# Mutating a minibinder against the ferric uptake regulation protein

The target was the bacterial ferric uptake regulation protein (Fur), a transcription factor that controls iron uptake. The binding site spanned a tyrosine-rich helical surface and its neighboring loops and strands, bordered by lysines and arginines.

Target sequence: MITHKEERRIFERFLQKRQFKNSRKRDLIVDVFLSLHEHMTSEDIYQLVKQKDSSIGYTTVYRTLKLLCESGLCVELKFDDGVTRYEHLYNHPHHDHLICVECSTCIEFCRPEIEAMQNEIFEKYNFLPHHHKLELYGVCPKCRGSK

Starting minibinder, 77 residues: EDLLDDFEDALERFLEIFREYFKDRDDYEFFARLFAENSRNPRDFGRFFRENFDDDLYDEFRDDDFFRDLFRRVLRD

In silico complex, binder last:
């Protein structure tokens, strides 16, 4: 069972500091977002939310996505196709990205050694870990060999 | 007919105000298309607006003179 308890606590504290009221619609959008296993557009997320509650409007979905990004639980991904995608960031150690600067192909990777070094930094500076972003840019094998 | 002309102008200005609300152009373009397809007259606009605006969003725009005029002209109870 995937509960995402820590993510929900992080977001709840963020909203409380900003004095947001409780919102059933926002909670449902958050539940849908935290269940994602891939990056999706705001339109795609909106359609998933509408399947669960057709009374929820797109601006509510969009605004909730912005709040999730401001809280550190979401990242906006922009590939060279001009399409904005949203990805669940927190507690996903397999979401580091290797990106080709020529064709925008994206390889997801995880190196336990990198994760351990990041944890050492959190410990050294006495930070409670929250999330990280790691993007490596280069030229993929296809583009390196293309002529 | 005159009311429809006034509505079309109000809708166009409404959509343009939200251009700055969306960080990315593709998100705004989807919003604008979605709203235009569901707002062909003042009654449909009022229904669709209520579906898309919650209390938190109302609070952000409640002090804006344009939104107050829009609500009075288009979203009459």
């Amino acid at each position: 069972m995937i509960t995402h308890k820590e993510e929900r606590r992080i977001f709840e504290r963020f909203l409380q500091k900003r004095q947001f009221k409780n919102s059933r619609k926002r909670d449902l959008i958050v539940d849908v977002f935290l269940s994602l296993h891939e990056h999706m557009t705001s339109e795609d997320i909106y359609q998933l939310v509408k399947q669960k509650d057709s009374s929820i409007g797109y601006t509510t979905v969009y605004r909730t996505l912005k709040l999730l990004c401001e809280s550190g639980l979401c990242v906006e991904l922009k590939f060279d196709d001009g399409v904005t995608r949203y990805e669940h960031l927190y507690n996903h150690p397999h979401h580091d990205h290797l990106i080709c600067v020529e064709c925008s192909t994206c390889i997801e990777f995880c190196r336990p050694e990198i994760e351990a070094m990041q944890n050492e930094i959190f410990e050294k500076y006495n930070f409670l870990p929250h999330h990280h972003k790691l993007e490596l840019y280069g030229v993929c094998p296809k583009c390196r060999g293309s002529k | 007919e005159d009311l429809l002309d006034d509505f079309e102008d109000a809708l166009e200005r409404f959509l343009e105000i939200f251009r700055e609300y969306f960080k990315d152009r593709d998100d705004y373009e989807f919003f604008a298309r979605l709203f235009a397809e569901n707002s062909r007259n003042p009654r449909d606009f009022g229904r669709f607006f209520r579906e898309n605006f919650d209390d938190d969003l109302y609070d952000e725009f409640r002090d804006d003179d344009f939104f107050r005029d829009l609500f009075r002209r288009v979203l009459r109870d």

All structures and binding outcomes here are predictions, with no affinity measurements behind them.

In the starting model, binder F22, F30, F31 and L34 covered a patch formed mainly by target Y46, Y58, T59 and Y62. Binder D24, D56 and E60 formed salt bridges with target K78, R26 and R63, respectively. At each step a script mutated the parent sequence, meaning the best design so far, and the variant was compared with that parent.

## Step 1: D56V and E60D

With D56V and E60D in helix 4, the variant ranked about level with the parent sequence, which was kept. Valine gave up the salt bridge from binder D56 to target R26 and only grazed target R63. The shorter acid at binder position 60 still paired with target R63 and also rested against it, possibly offsetting the loss.

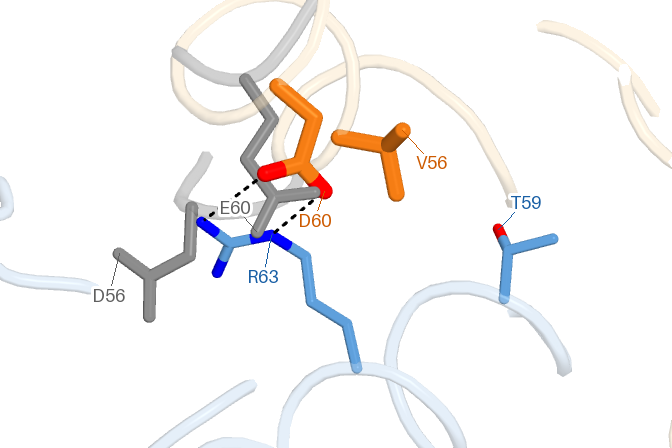
D56V and E60D near target T59 and R63, with the old binder laid onto the new pose, old side chains in gray, new ones in orange and target residues in blue. The close-ups each come from a single predicted structure, whose polar contacts are dashed; the discussion ignores those that don't recur across predictions.

## Step 2: D27A

D27A, in helix 2, outperformed the parent sequence in silico and was carried forward. The aspartate had hydrogen-bonded to target S42 and Y86 and touched target Y62, whereas alanine lay against target Y58 and Y62. Binder F18 and F22 gained contact with target T59, and binder D24 gained a hydrogen bond to target Y62. Binder K23 lost its salt bridge to target E76, and binder D26 lost part of its contact with target T84. A methyl group probably suited this aromatic surface better than a carboxylate, which is costly to strip of water.

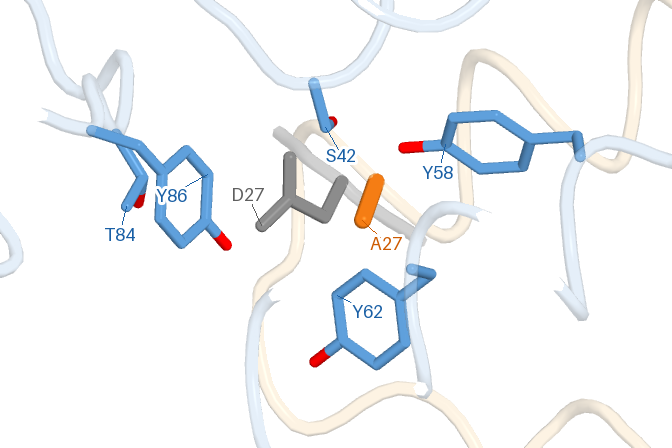
D27A beside target S42, Y58, Y62, T84 and Y86.

## Step 3: F30I and F61H

F30I in helix 2 and F61H in helix 4 together ranked higher, and both entered the parent sequence. The smaller isoleucine kept the phenylalanine's contacts with target E43 and Y58 but no longer reached target Y46. Binder position 61 had no consistent target contact in either form. Elsewhere, binder L57 met target R63, while binder Y21, A27 and F31 lost contact with target Y62, Y58 and T59, respectively. The binder may have settled differently, but neither mutation could be credited alone.

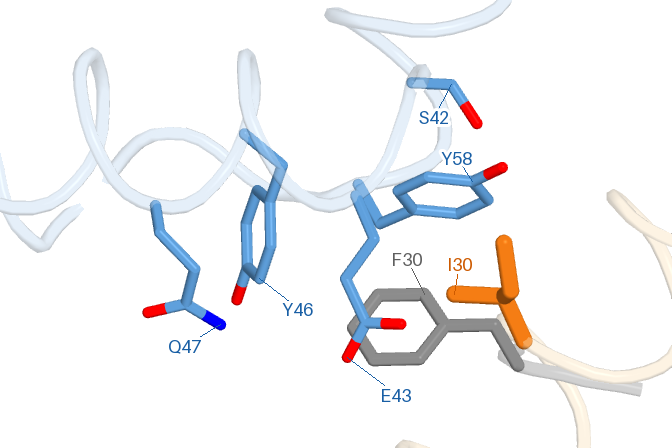
F30I with target E43, Y46 and Y58.

## Step 4: K23G and A27F

K23G, in the loop before helix 2, combined with A27F ranked far lower and was discarded. Binder K23 had hydrogen-bonded through its backbone to target Y62, the ring that binder A27 also touched. The variant could not be placed reliably on the target. Phenylalanine may have crowded the tyrosine, or glycine may have loosened the loop.

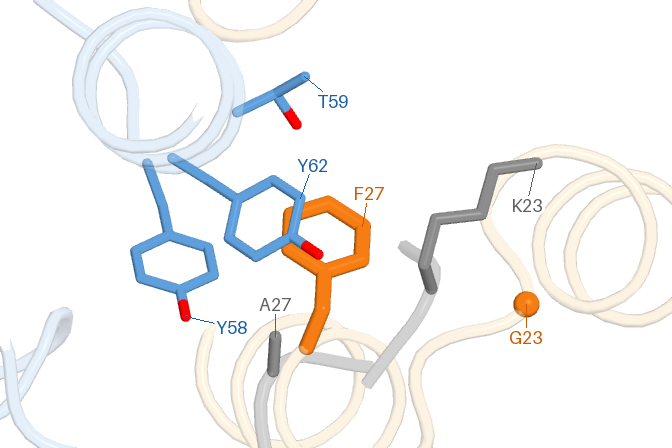
K23G and A27F near target Y58, T59 and Y62.

## Step 5: L34F and E51T

Pairing L34F in helix 2 with E51T in helix 3 was far inferior by the score, so neither was kept. Binder L34 had rested on target Y46 and Y58. Binder E51 had formed a salt bridge with target K50, touched target S55 and shared a backbone hydrogen bond with target G57. No dependable complex emerged. The larger ring might not have fitted, and threonine could not supply the charge.

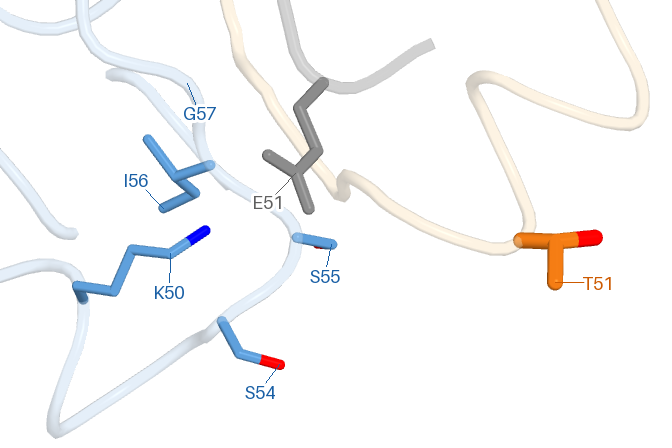
E51T near target K50, S55 and G57, with the variant laid onto the earlier design's pose.

## Step 6: R62Q

The loop mutation R62Q greatly underperformed in silico and was dropped. The arginine had sat near the like charge of target K21, whereas glutamine made no lasting target contact. Binder F31 and N52 even gained interactions with target T59. These contacts did not explain the result.

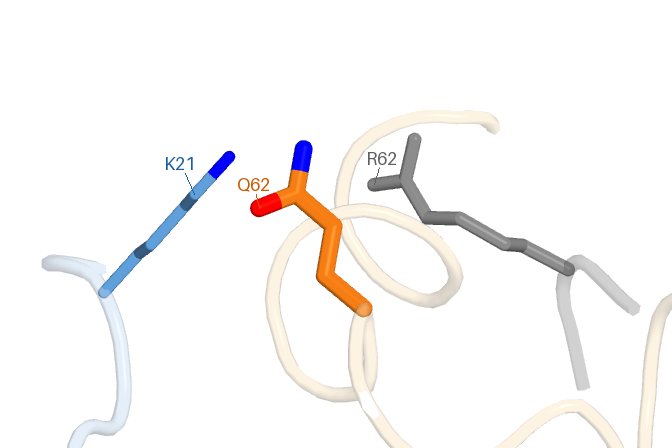
R62Q near target K21, with the old binder laid onto the new pose.

## Step 7: D24W and I30Y

The variant with D24W in the loop and I30Y in helix 2 ranked far below the parent sequence, which stood. Binder D24 had hydrogen-bonded to target Y62 and paired with target K66 and K78, despite the nearby acid of target E76. Binder I30 had touched target E43 and Y58. The new binding mode was uncertain, leaving lost charge and added bulk as plausible causes.

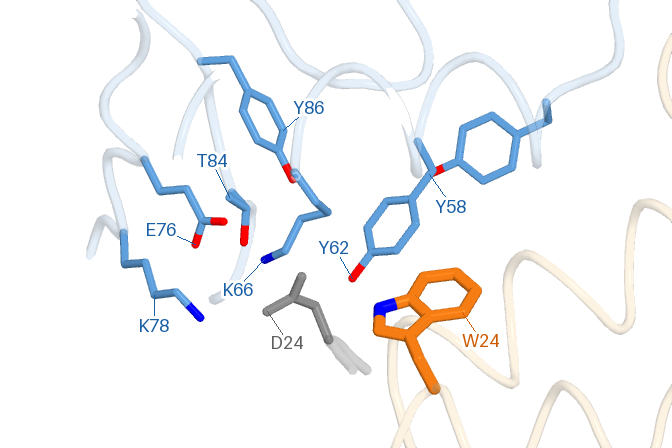
D24W near target Y62, K66, E76 and K78, with the variant overlaid on the earlier design's pose.

## Step 8: F22R and A27N

F22R in the same loop, together with A27N, was also far inferior by the score and was rejected. Binder F22 had nestled against target Y58, T59 and Y62, with binder A27 sharing the last of these. The model found no convincing arrangement for the variant. Both mutations put polar groups where nonpolar packing had been, which probably disrupted the patch.

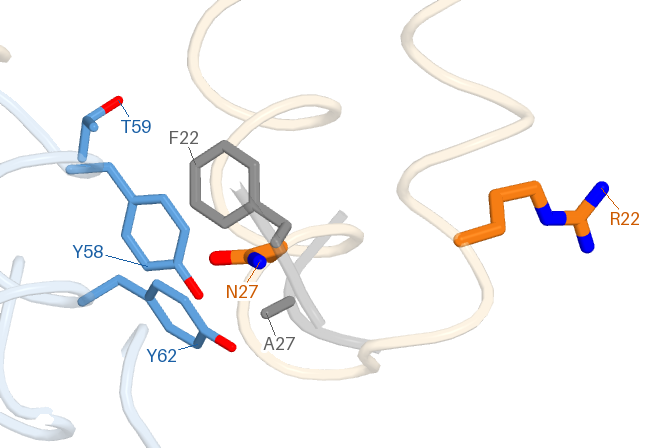
F22R and A27N by target Y58, T59 and Y62, with the variant laid onto the earlier design's pose.

## Step 9: D54A and E60D

D54A, in the loop before helix 4, plus E60D ranked much lower and left the parent sequence unchanged. Binder D54 had hydrogen-bonded to target T60, and binder E60 had paired with target R63. The variant had no well-defined placement. Because E60D had been tolerated in step 1, the loss of D54 was the likelier cause, although the backgrounds differed.

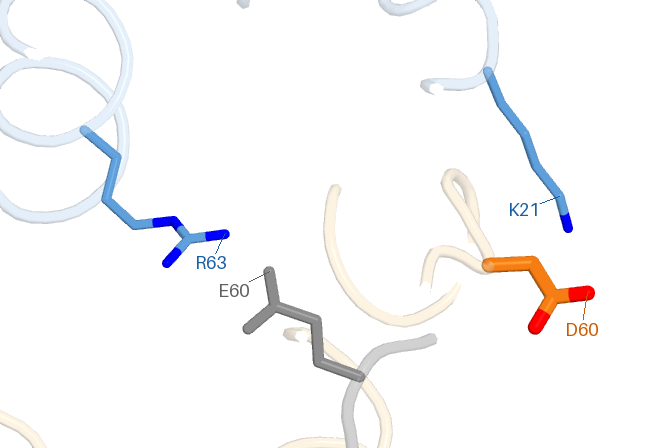
E60D near target K21 and R63, with the variant overlaid on the earlier design's pose.

## Step 10: E16R and R33K

E16R in helix 1 with R33K in helix 2 proved superior by the score, giving a new parent sequence. Binder position 16 made no persistent target contact before or after. Binder R33 had formed a salt bridge with target E43, which lysine only brushed. Meanwhile, binder D24 added packing and a backbone hydrogen bond with target Y62. The mutated residues' own contacts did not account for the gain.

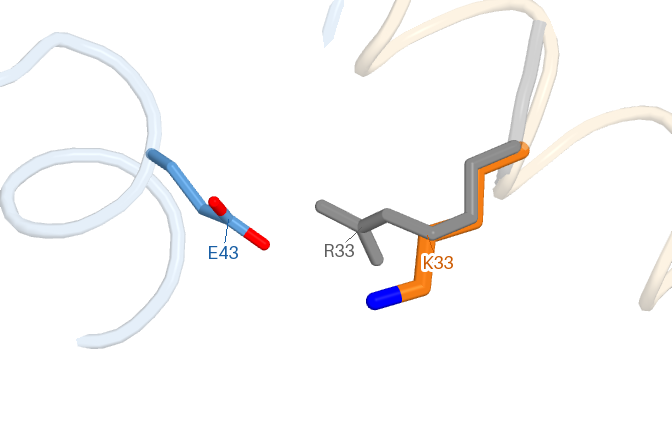
R33K beside target E43.

## Step 11: A27Q

A27Q ranked lower and was not retained. Glutamine restored the hydrogen bonds to target S42 and Y86 that aspartate had once made, and it lay against target Y62, T84 and Y86. However, binder D24 lost its hydrogen bonds and packing with target Y62. Together with step 2, this suggested that a small residue at binder position 27 let the neighboring loop engage that tyrosine.

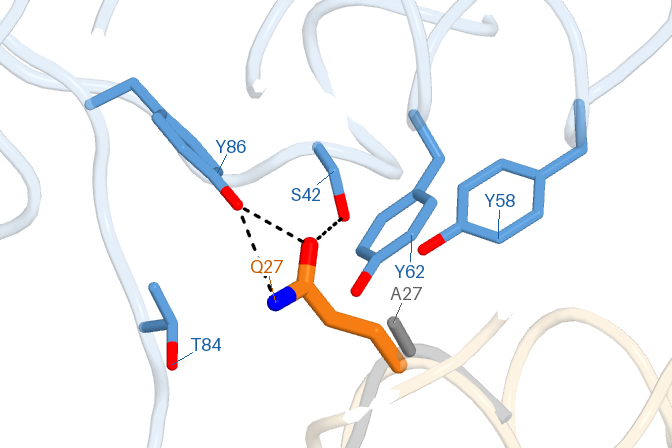
A27Q among target S42, Y58, Y62, T84 and Y86.

## Step 12: K33R

The reversion K33R performed about the same in silico, so lysine stayed. Arginine recovered the salt bridge to target E43, which apparently mattered little. Since this variant still carried E16R, the result pointed to E16R as the likelier, indirect source of the gain in step 10.

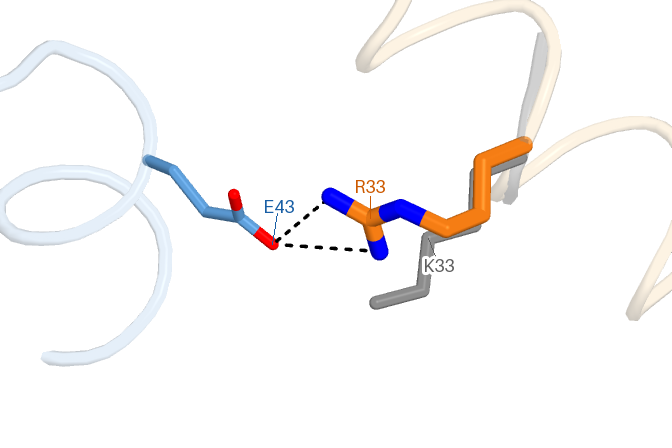
K33R beside target E43.

## Step 13: E51D

On its own, E51D in helix 3 ranked far lower and was discarded. The glutamate had engaged target K50, S55 and G57, but the variant yielded no reliable complex. Aspartate has the same charge and is one methylene shorter, so reach to the lysine may have been decisive. Its lower helix propensity could also have contributed.

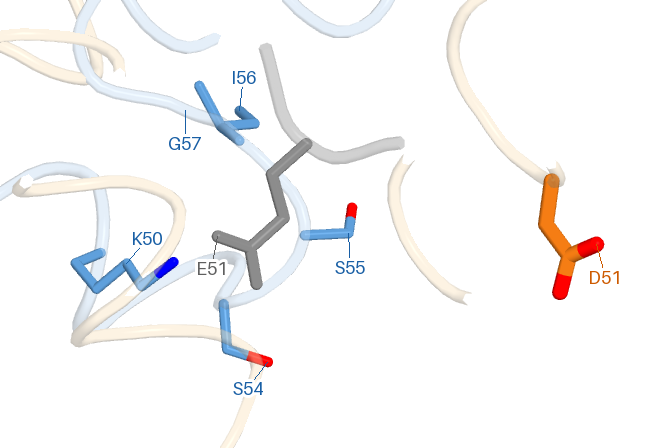
E51D near target K50, S55 and G57, with the variant laid onto the earlier design's pose.

## Step 14: D6N and E51D

Combining D6N, near the binder's N-terminus, with E51D underperformed heavily in silico, and neither was adopted. Binder position 6 had no regular target contact in either form. Binder D51 kept the backbone hydrogen bond to target G57 but lost the salt bridge to target K50 and the contact with target S55, consistent with insufficient reach.

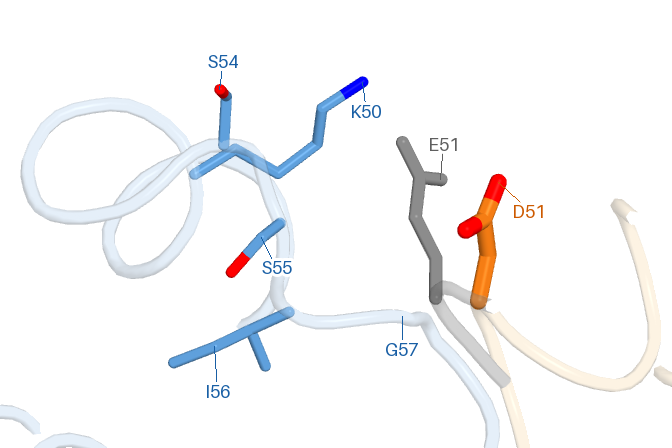
E51D with target K50, S55 and G57.

## Step 15: D26R and E51N

D26R in helix 2 with E51N was far inferior by the score and was set aside. Binder position 26 traded a hydrogen bond to the backbone of target T84 for a salt bridge to target E43. The neutral asparagine still met target S55 and G57 but lost the pairing with target K50. Binder D24 also lost its salt bridge to target K66 and part of its hold on target Y62. Either mutation could have caused the drop.

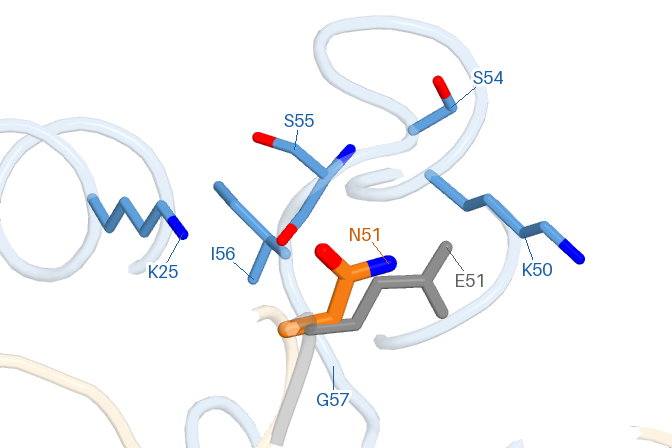
E51N with target K25, K50, S55 and G57.

## Step 16: N38Q and D59R

N38Q in helix 2 and D59R in helix 4 together ranked much lower, so the parent sequence remained. Glutamine added a hydrogen bond to target Y46, where asparagine had made no stable contact. Arginine still touched target K21 but replaced the aspartate's salt bridge with a like-charge pair. That reversal plausibly outweighed the new bond.

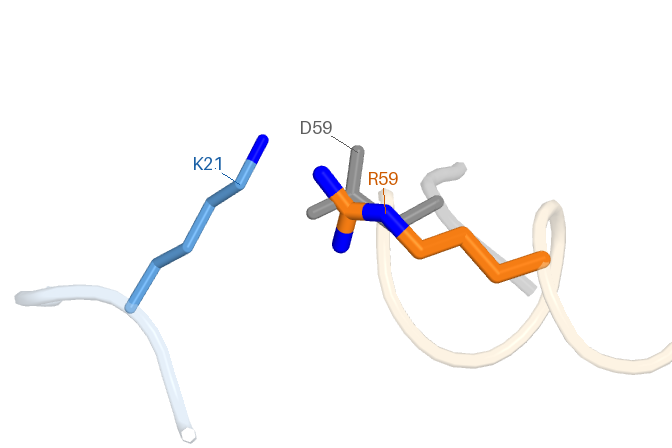
D59R beside target K21.

## Step 17: E51D and D56N

E51D with D56N in helix 4 underperformed by a wide margin in silico and was not kept. Binder D51 retained target S55 and G57 but again missed target K50. Binder D56 had rested on target F20 and paired with target R26, both of which asparagine merely skimmed. Packing of binder D24 on target Y62 and binder L57 on target R63 also disappeared. Poorer charge pairing was a likely cause.

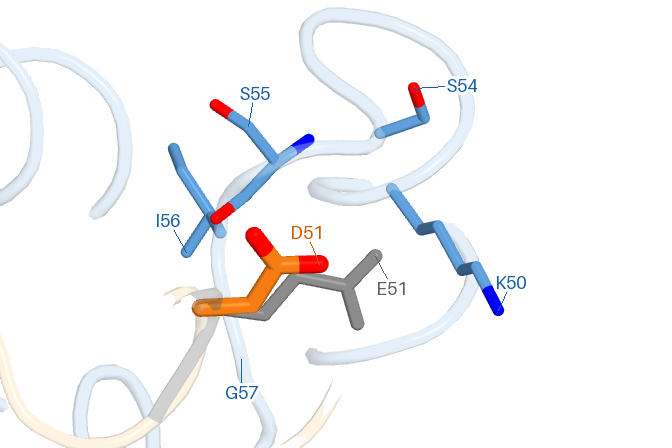
E51D near target K50, S55 and G57.

## The design with E16R, D27A, F30I, R33K and F61H

The best design came from step 10. It ranked far higher than the start, and its interface was predicted with confidence.

Final sequence: EDLLDDFEDALERFLRIFREYFKDRDAYEIFAKLFAENSRNPRDFGRFFRENFDDDLYDEHRDDDFFRDLFRRVLRD

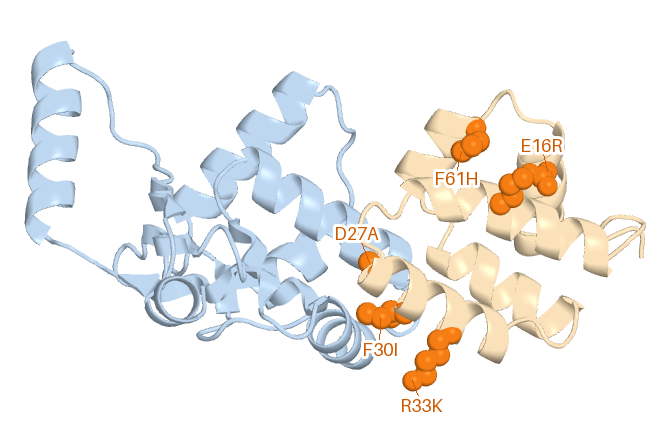
The final complex, with the target pale blue, the binder pale orange and side chains that differ from the start as orange spheres.

## What the predictions favored

At the center, the predictions favored nonpolar side chains against target Y46, Y58, T59 and Y62: aromatic binder F22 and F31, aliphatic I30 and L34, and a small alanine at position 27. Aspartate and glutamine there ranked below alanine despite their hydrogen bonds. Binder N52 and D54 supplied polar contacts along target Y58 to T60.

Around the edge, the models favored acids facing the target's basic residues. Binder D24 paired with target K66 and K78, while binder E51, D56, D59 and E60 paired with target K50, R26, K21 and R63, respectively. The case for glutamate at binder position 51 was strongest, since every variant that replaced it ranked far lower. The other acids were changed only in combination, and binder position 33 accepted lysine or arginine.

The predictions argued against adding bulky or polar groups over the tyrosines, shortening or neutralizing binder E51, and reversing the charge of binder D59. They also favored keeping binder R62, for reasons its contacts did not reveal.